# Side-chain edits to a nanobody modelled against a Euzebya DUF2470 protein

Target, a DUF2470 domain-containing protein from Euzebya (possibly a single domain of it): MGDGRAPAGTLPPMSDYQRAVDHMNADHADALVDIVRHVTGMHVTGVTITSMDDRGFDVEIVDDDTTGTARIPFPDGPIDPSAVRQVMVDMTRRARDEA

Starting nanobody (VHH): EVQLVESGGGLVQPGGSLRLSCAASGRTDSIPNMAWFRQAPGQEREFVAGIDVEYGMYLYADSVRGRFTNSRDNSKNTLYLQMNSLRAEDTAVYYCAAGETRSNKRLFSASQFSYWGQGTLVTVSS

This is the structural model for those sequences.
């Protein structure tokens, strides 16, 4: 048995939460704005995810000459990394349908 | 009904520090949003810093980011504003505000707050 390294044959992992963070920030900035506006009721103009875990995600937010941070919970409690994509899609759809 | 009382204002030299406090009393059990605004003579009130405890929000106007730190002691319903590296343009009456988050308008606009303190004067002068 080695020194605690991952078994041979596995890809070097990037956390599935971190992969989701990178993807949402790179490709879905407008969806993040819609989600944060819907969840918080506040008019933000820019959103970047800074971290994510099984219960939600932290964001940096921007509105004109104001900058800050917030924590956005997943609506139905903890999720595993494989569920993140569908949960984010559902949150985006809800935000846009209920806007 | 909520009452807000600000304290900690005073005269300070440029580069100095002050810590403002805002004590909330009354029906405070459902107030997720508290904020500091300021008003210089001849100007409208402008947002300085805000906290929403429901979403762990901490927001700052760009003019004070990095110099001011907003915090809230929920057990005492007290909002604090630590102001460092003060400048002459920070001279203003500072108002504490409290209310519910109800609008998808601008973040922490003055119109979204139902309760206001009487203000505390901060003067930054040589």
């Amino acid at each position: 048995m080695g020194d605690g390294r991952a078994p041979a044959g596995t890809l070097p992992p990037m956390s599935d939460y971190q992969r989701a963070v990178d993807h949402m920030n790179a490709d879905h900035a407008d969806a993040l704005v819609d989600i944060v506006r819907h969840v918080t009721g506040m008019h933000v103009t820019g959103v970047t995810i800074t971290s994510m875990d099984d219960r939600g995600f932290d964001v940096e937010i921007v509105d004109d000459d104001t900058t800050g941070t917030a924590r956005i919970p997943f609506p139905d409690g903890p999720i595993d990394p494989s569920a993140v994509r569908q949960v984010m899609v559902d949150m985006t759809r809800r935000a846009r349908d209920e806007a | 009904e909520v009452q807000l009382v600000e304290s900690g204002g005073g005269l300070v030299q440029p580069g100095g520090s002050l810590r403002l406090s805002c004590a909330a009393s009354g029906r405070t059990d459902s107030i997720p949003n508290m904020a500091w605004f300021r008003q210089a003579p001849g100007q409208e009130r402008e947002f300085v810093a805000g906290i929403d405890v429901e979403y762990g929000m901490y927001l700052y106007a760009d003019s004070v980011r990095g110099r001011f730190t907003n915090s809230r002691d929920n057990s005492k319903n007290t909002l604090y504003l630590q102001m460092n590296s003060l400048r002459a343009e920070d001279t203003a009456v500072y108002y504490c505000a409290a209310g519910e988050t109800r609008s998808n308008k601008r973040l922490f606009s003055a119109s979204q707050f139902s309760y206001w303190g009487q203000g505390t004067l901060v003067t930054v002068s040589s």

The site comprises the target's helical Val39 and Thr40, the loop that follows them, and a strand–loop–strand stretch from Ile61 to Pro73. The nanobody's CDR2 and adjoining framework run along this stretch, making backbone hydrogen bonds to target Asp65, Thr67, Thr69 and Arg71, while CDR3 lies near target Met42. Numbering is sequential along each chain, not by an antibody scheme.

All structures and effects on binding described here are computed, not measured. Each trial is compared with the parent sequence, meaning the best design up to that point.

## Trial 1

For the variant with tyrosine 58 to isoleucine and arginine 106 to asparagine, the predicted strength of binding is essentially unchanged. Binder residue 58, in CDR2, keeps its hydrogen bond to target Thr69, a backbone interaction that needs no particular side chain. In CDR3, residue 106 gives up only a marginal approach to target Asp63 and Asp64. The parent sequence is retained.

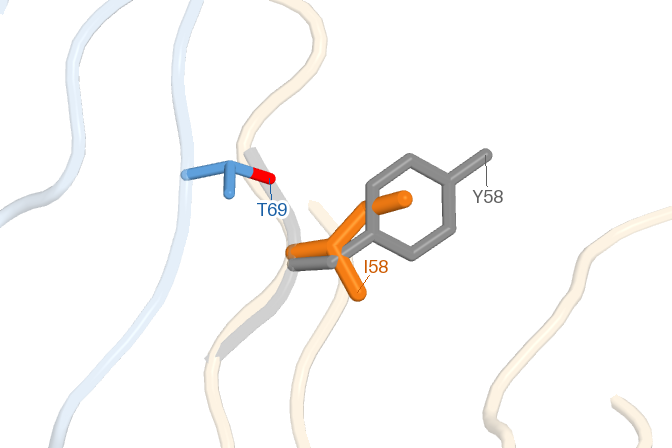
Binder tyrosine 58 to isoleucine beside target Thr69, with the old side chain gray, the new one orange and the target blue. Each close-up shows one of several predicted models, with close polar atoms joined by dashes; the text follows the consensus of the predictions, so the two can differ.

## Trial 2

With tyrosine 55 to phenylalanine, predicted affinity goes up. This CDR2 ring still rests against target Val39, Thr40 and Pro73, and its backbone still pairs with target Arg71. Removing the hydroxyl removes a hydrogen bond to the Val39 backbone. Plausibly, that bond does not repay the cost of stripping water from a polar group in a largely nonpolar patch. The variant becomes the parent sequence.

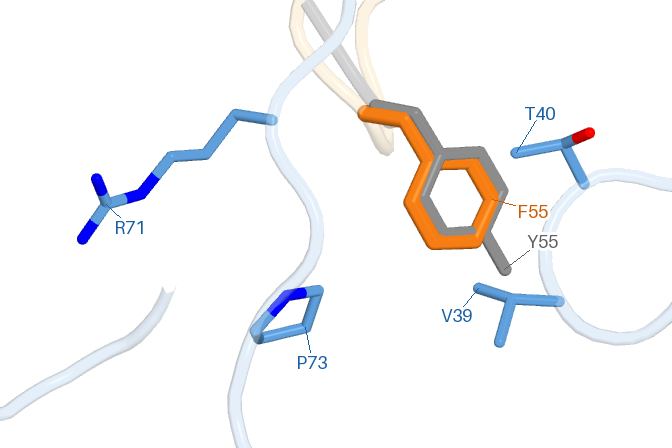
Binder tyrosine 55 to phenylalanine, with target Val39, Thr40, Arg71 and Pro73.

## Trial 3

Methionine 57 to isoleucine, with arginine 106 to asparagine, is expected to bind much more loosely than the parent sequence. Binder Ile57 keeps target Thr40 and Ala70 but exchanges Ile61 for Met42, and neighbouring Phe55 loses its hold on Thr40. Binder Asn106 gains a backbone hydrogen bond to target Gly41. A branched side chain may fit worse than flexible methionine, though the edits are not separated. Neither is kept.

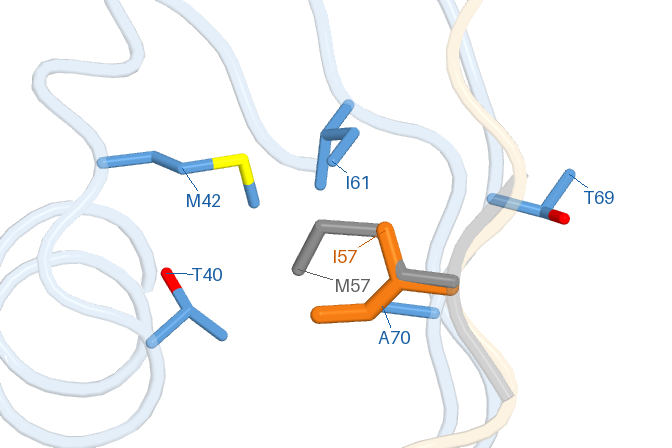
Binder methionine 57 to isoleucine, with target Thr40, Met42, Ile61 and Ala70.

## Trial 4

For the variant with phenylalanine 55 to aspartate and arginine 106 to asparagine, the predicted strength of binding shrinks sharply. The complex cannot be modelled reliably, so the new contacts are unknown. A likely cause is that a small charged group replaces the ring covering target Val39 and Pro73, although binder Asn106 may contribute. The parent sequence stands.

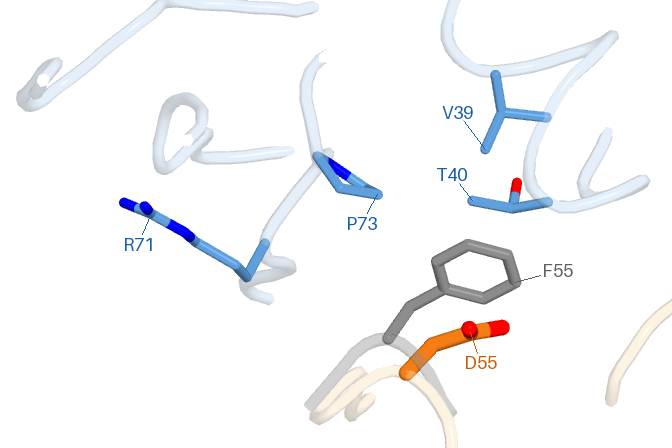
Binder phenylalanine 55 to aspartate, laid onto the parent's pose, with target Val39, Thr40, Arg71 and Pro73.

## Trial 5

With asparagine 104 to leucine, predicted affinity goes down. This CDR3 residue only grazes target Gly41 before the edit, and Gly41 and Met42 after it. Elsewhere, binder Phe108 gains contact with target Asp63 and Thr66, but Leu59 leaves target Thr66 and Asp62 loses its hydrogen bond to target Thr67. The cost therefore seems indirect, and the edit is dropped.

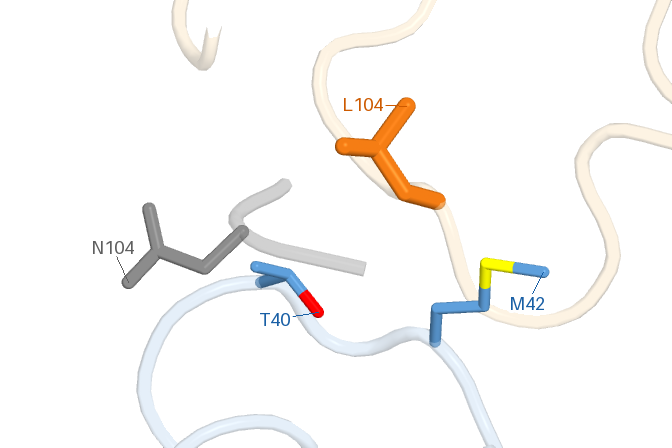
Binder asparagine 104 to leucine near target Thr40 and Met42, with the old binder laid onto the new pose.

## Trial 6

Phenylalanine 55 to tryptophan, with lysine 105 to phenylalanine, is expected to bind more loosely than the parent sequence. Binder Trp55 reproduces the contacts of phenylalanine, so its larger ring reaches no new partner. In CDR3, residue 105 loses a faint contact with target Gly41. These small differences do not explain the decline. Neither edit is carried forward.

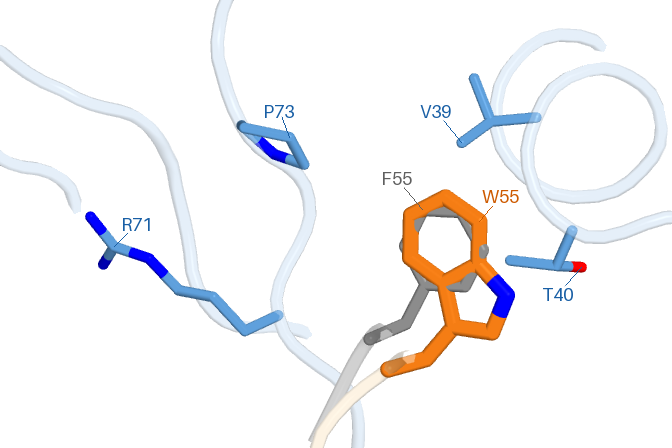
Binder phenylalanine 55 to tryptophan, with target Val39, Thr40, Arg71 and Pro73.

## Trial 7

For the variant with leucine 59 to phenylalanine and asparagine 104 to aspartate, the predicted strength of binding falls steeply. In CDR2, Leu59 sits against target Met42, Ile61 and Thr66; the ring exchanges Met42 for Gly68. Binder Asp104 stays peripheral, near target Gly41 and His43, while Leu107 and Phe108 gain contacts with target Asp63 and Met42, respectively. Either the altered packing or the added charge could be responsible. The parent sequence is retained.

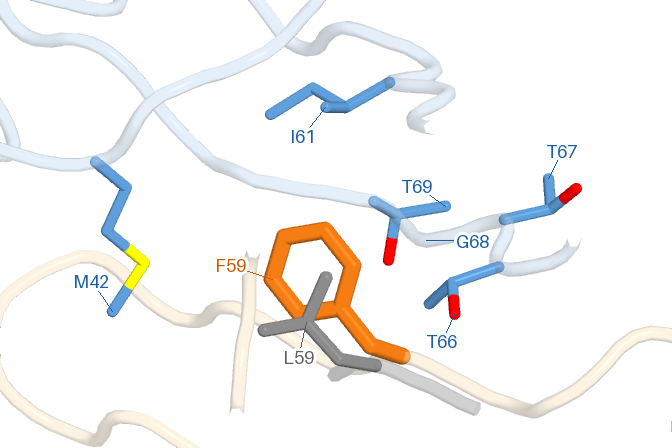
Binder leucine 59 to phenylalanine, with target Met42, Ile61, Thr66 and Gly68.

## Trial 8

With lysine 105 to histidine and phenylalanine 108 to lysine, predicted affinity goes up. In the parent sequence, CDR3 residue Phe108 has no stable partner. Lys108 lies against target Asp63 and Thr66 and forms salt bridges with Asp63 and Asp65, although binder Leu59 loses Thr66. Binder His105 only brushes target Thr40 and Gly41. Pairing a positive charge with the acidic loop is the likelier source of the gain, but it is not tested alone. Both edits enter the parent sequence.

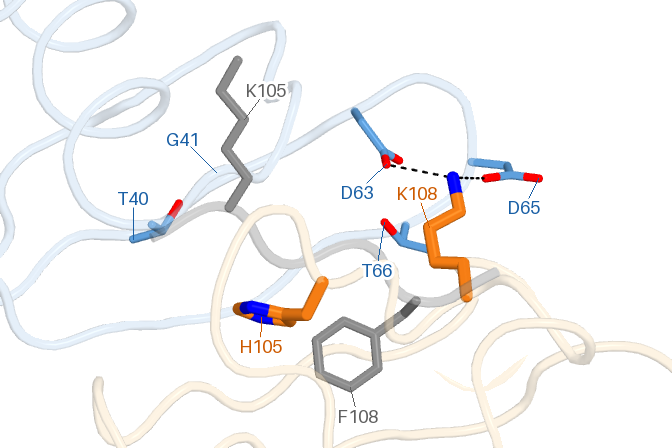
Binder phenylalanine 108 to lysine and lysine 105 to histidine, with target Thr40, Gly41, Asp63, Asp65 and Thr66.

## Trial 9

Glycine 56 to serine, with histidine 105 to glutamate, is expected to bind more tightly than the parent sequence. In CDR2, Ser56 adds target Arg71 to glycine's glancing contacts with Thr69 and Ala70, while binder Glu105 barely reaches target Gly41. The contacts offer no clear explanation, though serine might restrain the loop. Both edits are carried forward.

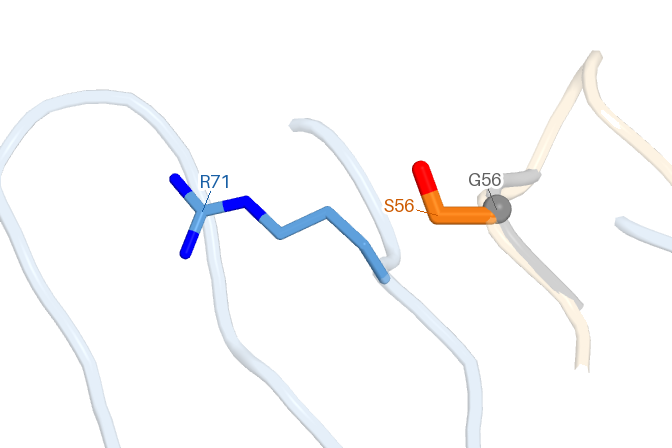
Binder glycine 56 to serine beside target Arg71.

## Trial 10

For the variant with phenylalanine 55 to tyrosine and tyrosine 58 to tryptophan, the predicted strength of binding shrinks. Binder Tyr55 recovers the hydrogen bond to the target Val39 backbone but loses Pro73. Binder Trp58 simply maintains the backbone pairing with target Thr69. The result agrees with trial 2 in disfavouring the hydroxyl, though tryptophan may share the cost. The parent sequence stands.

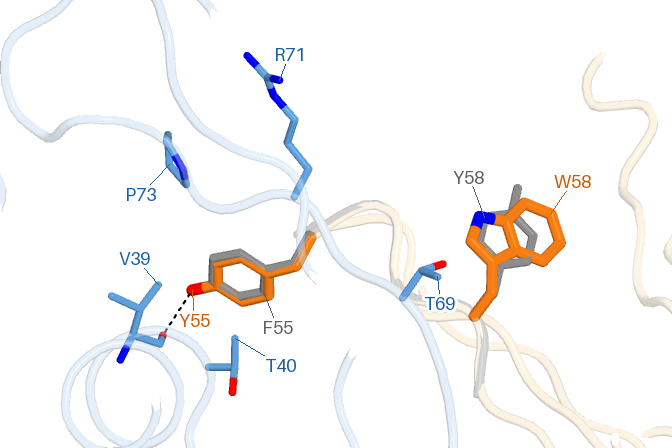
Binder phenylalanine 55 to tyrosine and tyrosine 58 to tryptophan, with target Val39, Thr40, Thr69, Arg71 and Pro73.

## Trial 11

With leucine 59 to tyrosine and asparagine 104 to tyrosine, predicted affinity stays about the same. Binder Tyr59 leaves target Met42 and Ile61 for Thr66, and Lys108 loses its salt bridge to target Asp63. Meanwhile, binder Tyr104 settles against target Gly41 with a backbone hydrogen bond, and Arg102 bonds to the backbone of target His38 and Val39. Gains and losses may cancel. Neither edit is kept.

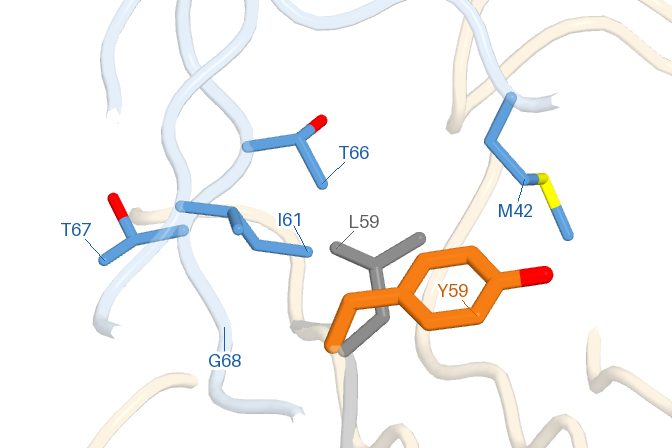
Binder leucine 59 to tyrosine, with target Met42, Ile61 and Thr66.

## Trial 12

Phenylalanine 55 to tyrosine, with methionine 57 to alanine, is expected to bind more loosely than the parent sequence. Binder Tyr55 again bonds to the target Val39 backbone. Ala57 keeps target Met42 and Ala70 but falls short of Thr40 and Ile61, presumably leaving a gap. Binder Arg65 replaces Asp62 in bonding to target Thr67, and Arg106 gains a salt bridge to target Asp64, without making up the deficit. Both edits are dropped.

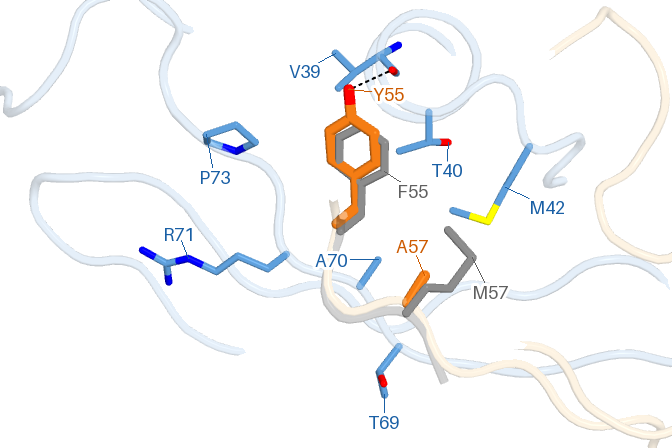
Binder phenylalanine 55 to tyrosine and methionine 57 to alanine, with target Val39, Thr40, Met42, Ala70 and Pro73.

## Trial 13

For the variant with tyrosine 58 to isoleucine and arginine 106 to asparagine, the predicted strength of binding shrinks. Binder residue 58 still pairs with target Thr69, and residue 106 has no lasting contact either way. The hydrogen bond to target Thr67 passes from binder Asp62 to Arg65, which is no clear explanation. The same pair is neutral in trial 1, so its effect appears to depend on the surrounding sequence. The parent sequence is retained.

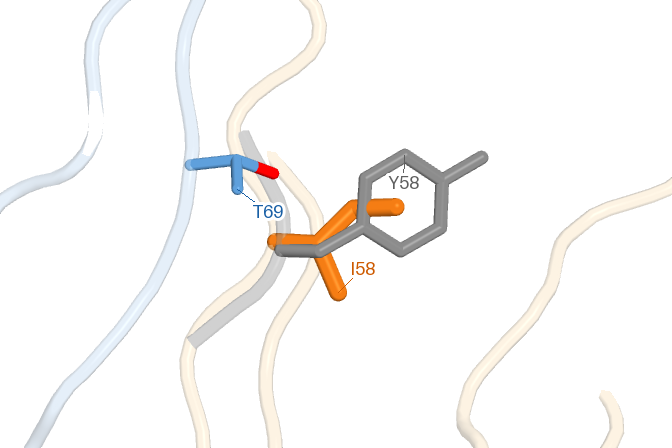
Binder tyrosine 58 to isoleucine beside target Thr69.

## Trial 14

With leucine 59 to glutamate, predicted affinity goes down sharply. No dependable binding arrangement emerges. Binder Leu59 rests on target Met42 and Ile61, and a carboxylate is probably costly to bury against these nonpolar side chains, particularly near an acidic loop. The edit is dropped.

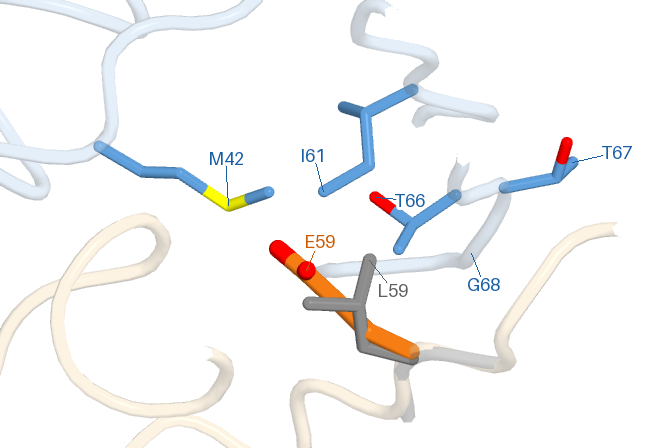
Binder leucine 59 to glutamate, laid onto the parent's pose, with target Met42, Ile61 and Thr66.

## Trial 15

Phenylalanine 55 to threonine, with serine 56 to tyrosine, is expected to bind far more loosely than the parent sequence. Binder Thr55 keeps target Thr40 and the backbone bond to Arg71 but loses Val39 and Pro73. Binder Tyr56 leans on target Arg71 and Glu105 meets target His43, while Asp62 loses its bond to target Thr67. Losing the ring at 55 is a plausible cause, though not an isolated one. Neither edit is kept.

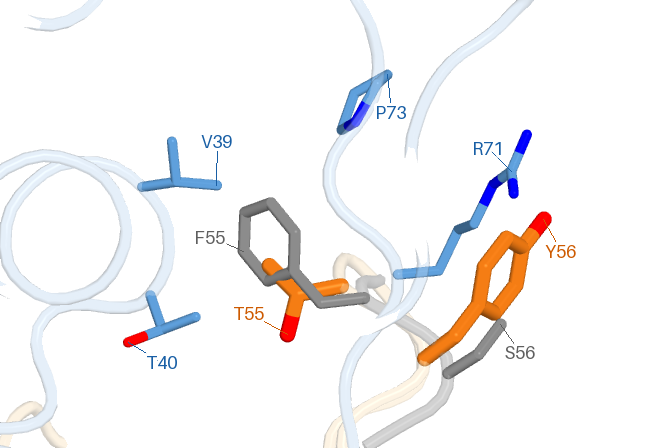
Binder phenylalanine 55 to threonine and serine 56 to tyrosine, with target Val39, Thr40, Arg71 and Pro73.

## Trial 16

For the variant with methionine 57 to alanine and tyrosine 58 to glutamate, the predicted strength of binding declines. Binder Ala57 again misses target Thr40 and Ile61, Leu59 loses target Met42, and Glu58 preserves the backbone bond to target Thr69. New salt bridges from binder Arg106 and Lys108 to target Asp64 apparently cannot offset the thinner packing or any cost of the glutamate. The parent sequence stands.

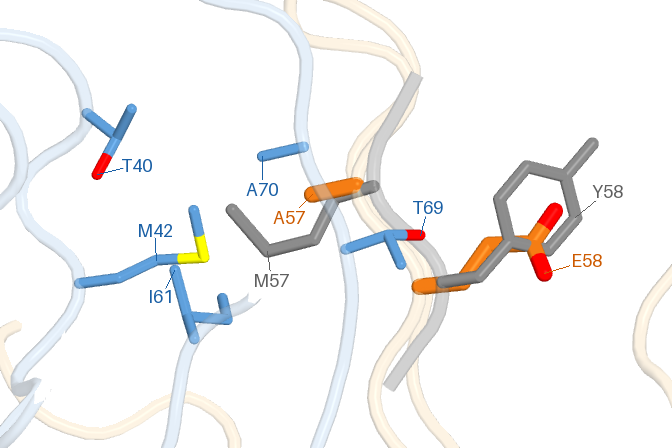
Binder methionine 57 to alanine and tyrosine 58 to glutamate, with target Thr40, Met42, Ile61, Thr69 and Ala70.

## Final design and requirements of the target

The best design is the variant from trial 9: EVQLVESGGGLVQPGGSLRLSCAASGRTDSIPNMAWFRQAPGQEREFVAGIDVEFSMYLYADSVRGRFTNSRDNSKNTLYLQMNSLRAEDTAVYYCAAGETRSNERLKSASQFSYWGQGTLVTVSS

It differs from the start by tyrosine 55 to phenylalanine, glycine 56 to serine, lysine 105 to glutamate and phenylalanine 108 to lysine. Its predicted binding is much stronger, and its interface is modelled with confidence.

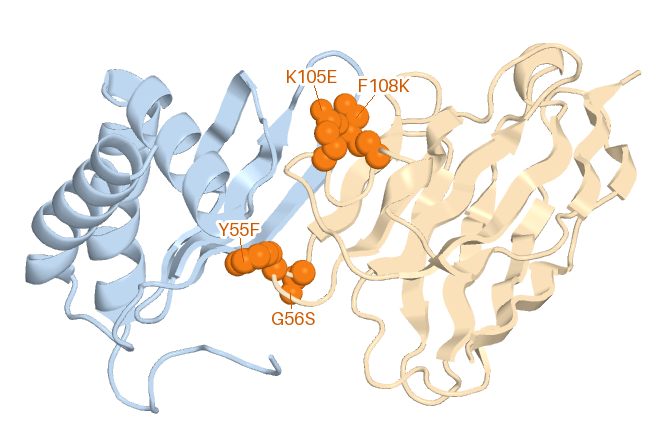
The final complex, with the target pale blue, the binder pale orange and the side chains that differ from the start as orange spheres.

The predictions favor a binder whose residues 55, 58, 60 and 62 pair backbone to backbone with target Arg71, Thr69, Thr67 and Asp65, supported by framework Phe47 on target Thr66 and Arg65 on target Thr67. Nonpolar CDR2 side chains fill in alongside: phenylalanine at 55 against target Val39, Thr40 and Pro73; long, flexible methionine at 57 among Thr40, Met42, Ile61 and Ala70; and leucine at 59 on Met42 and Ile61. Lysine at binder position 108 complements target Asp63 and Asp65. Binder Ser56 and Glu105 are favored together, for reasons that remain unclear.

The predictions argue against acidic residues at binder position 59 and probably 55, and against a hydroxyl on the ring at 55. With less certainty, because the edits come in pairs, they also disfavor a smaller or larger residue at 55 and a short or branched one at 57. Extra hydrogen bonds or salt bridges at the periphery generally do not improve modelled binding when this central packing is lost.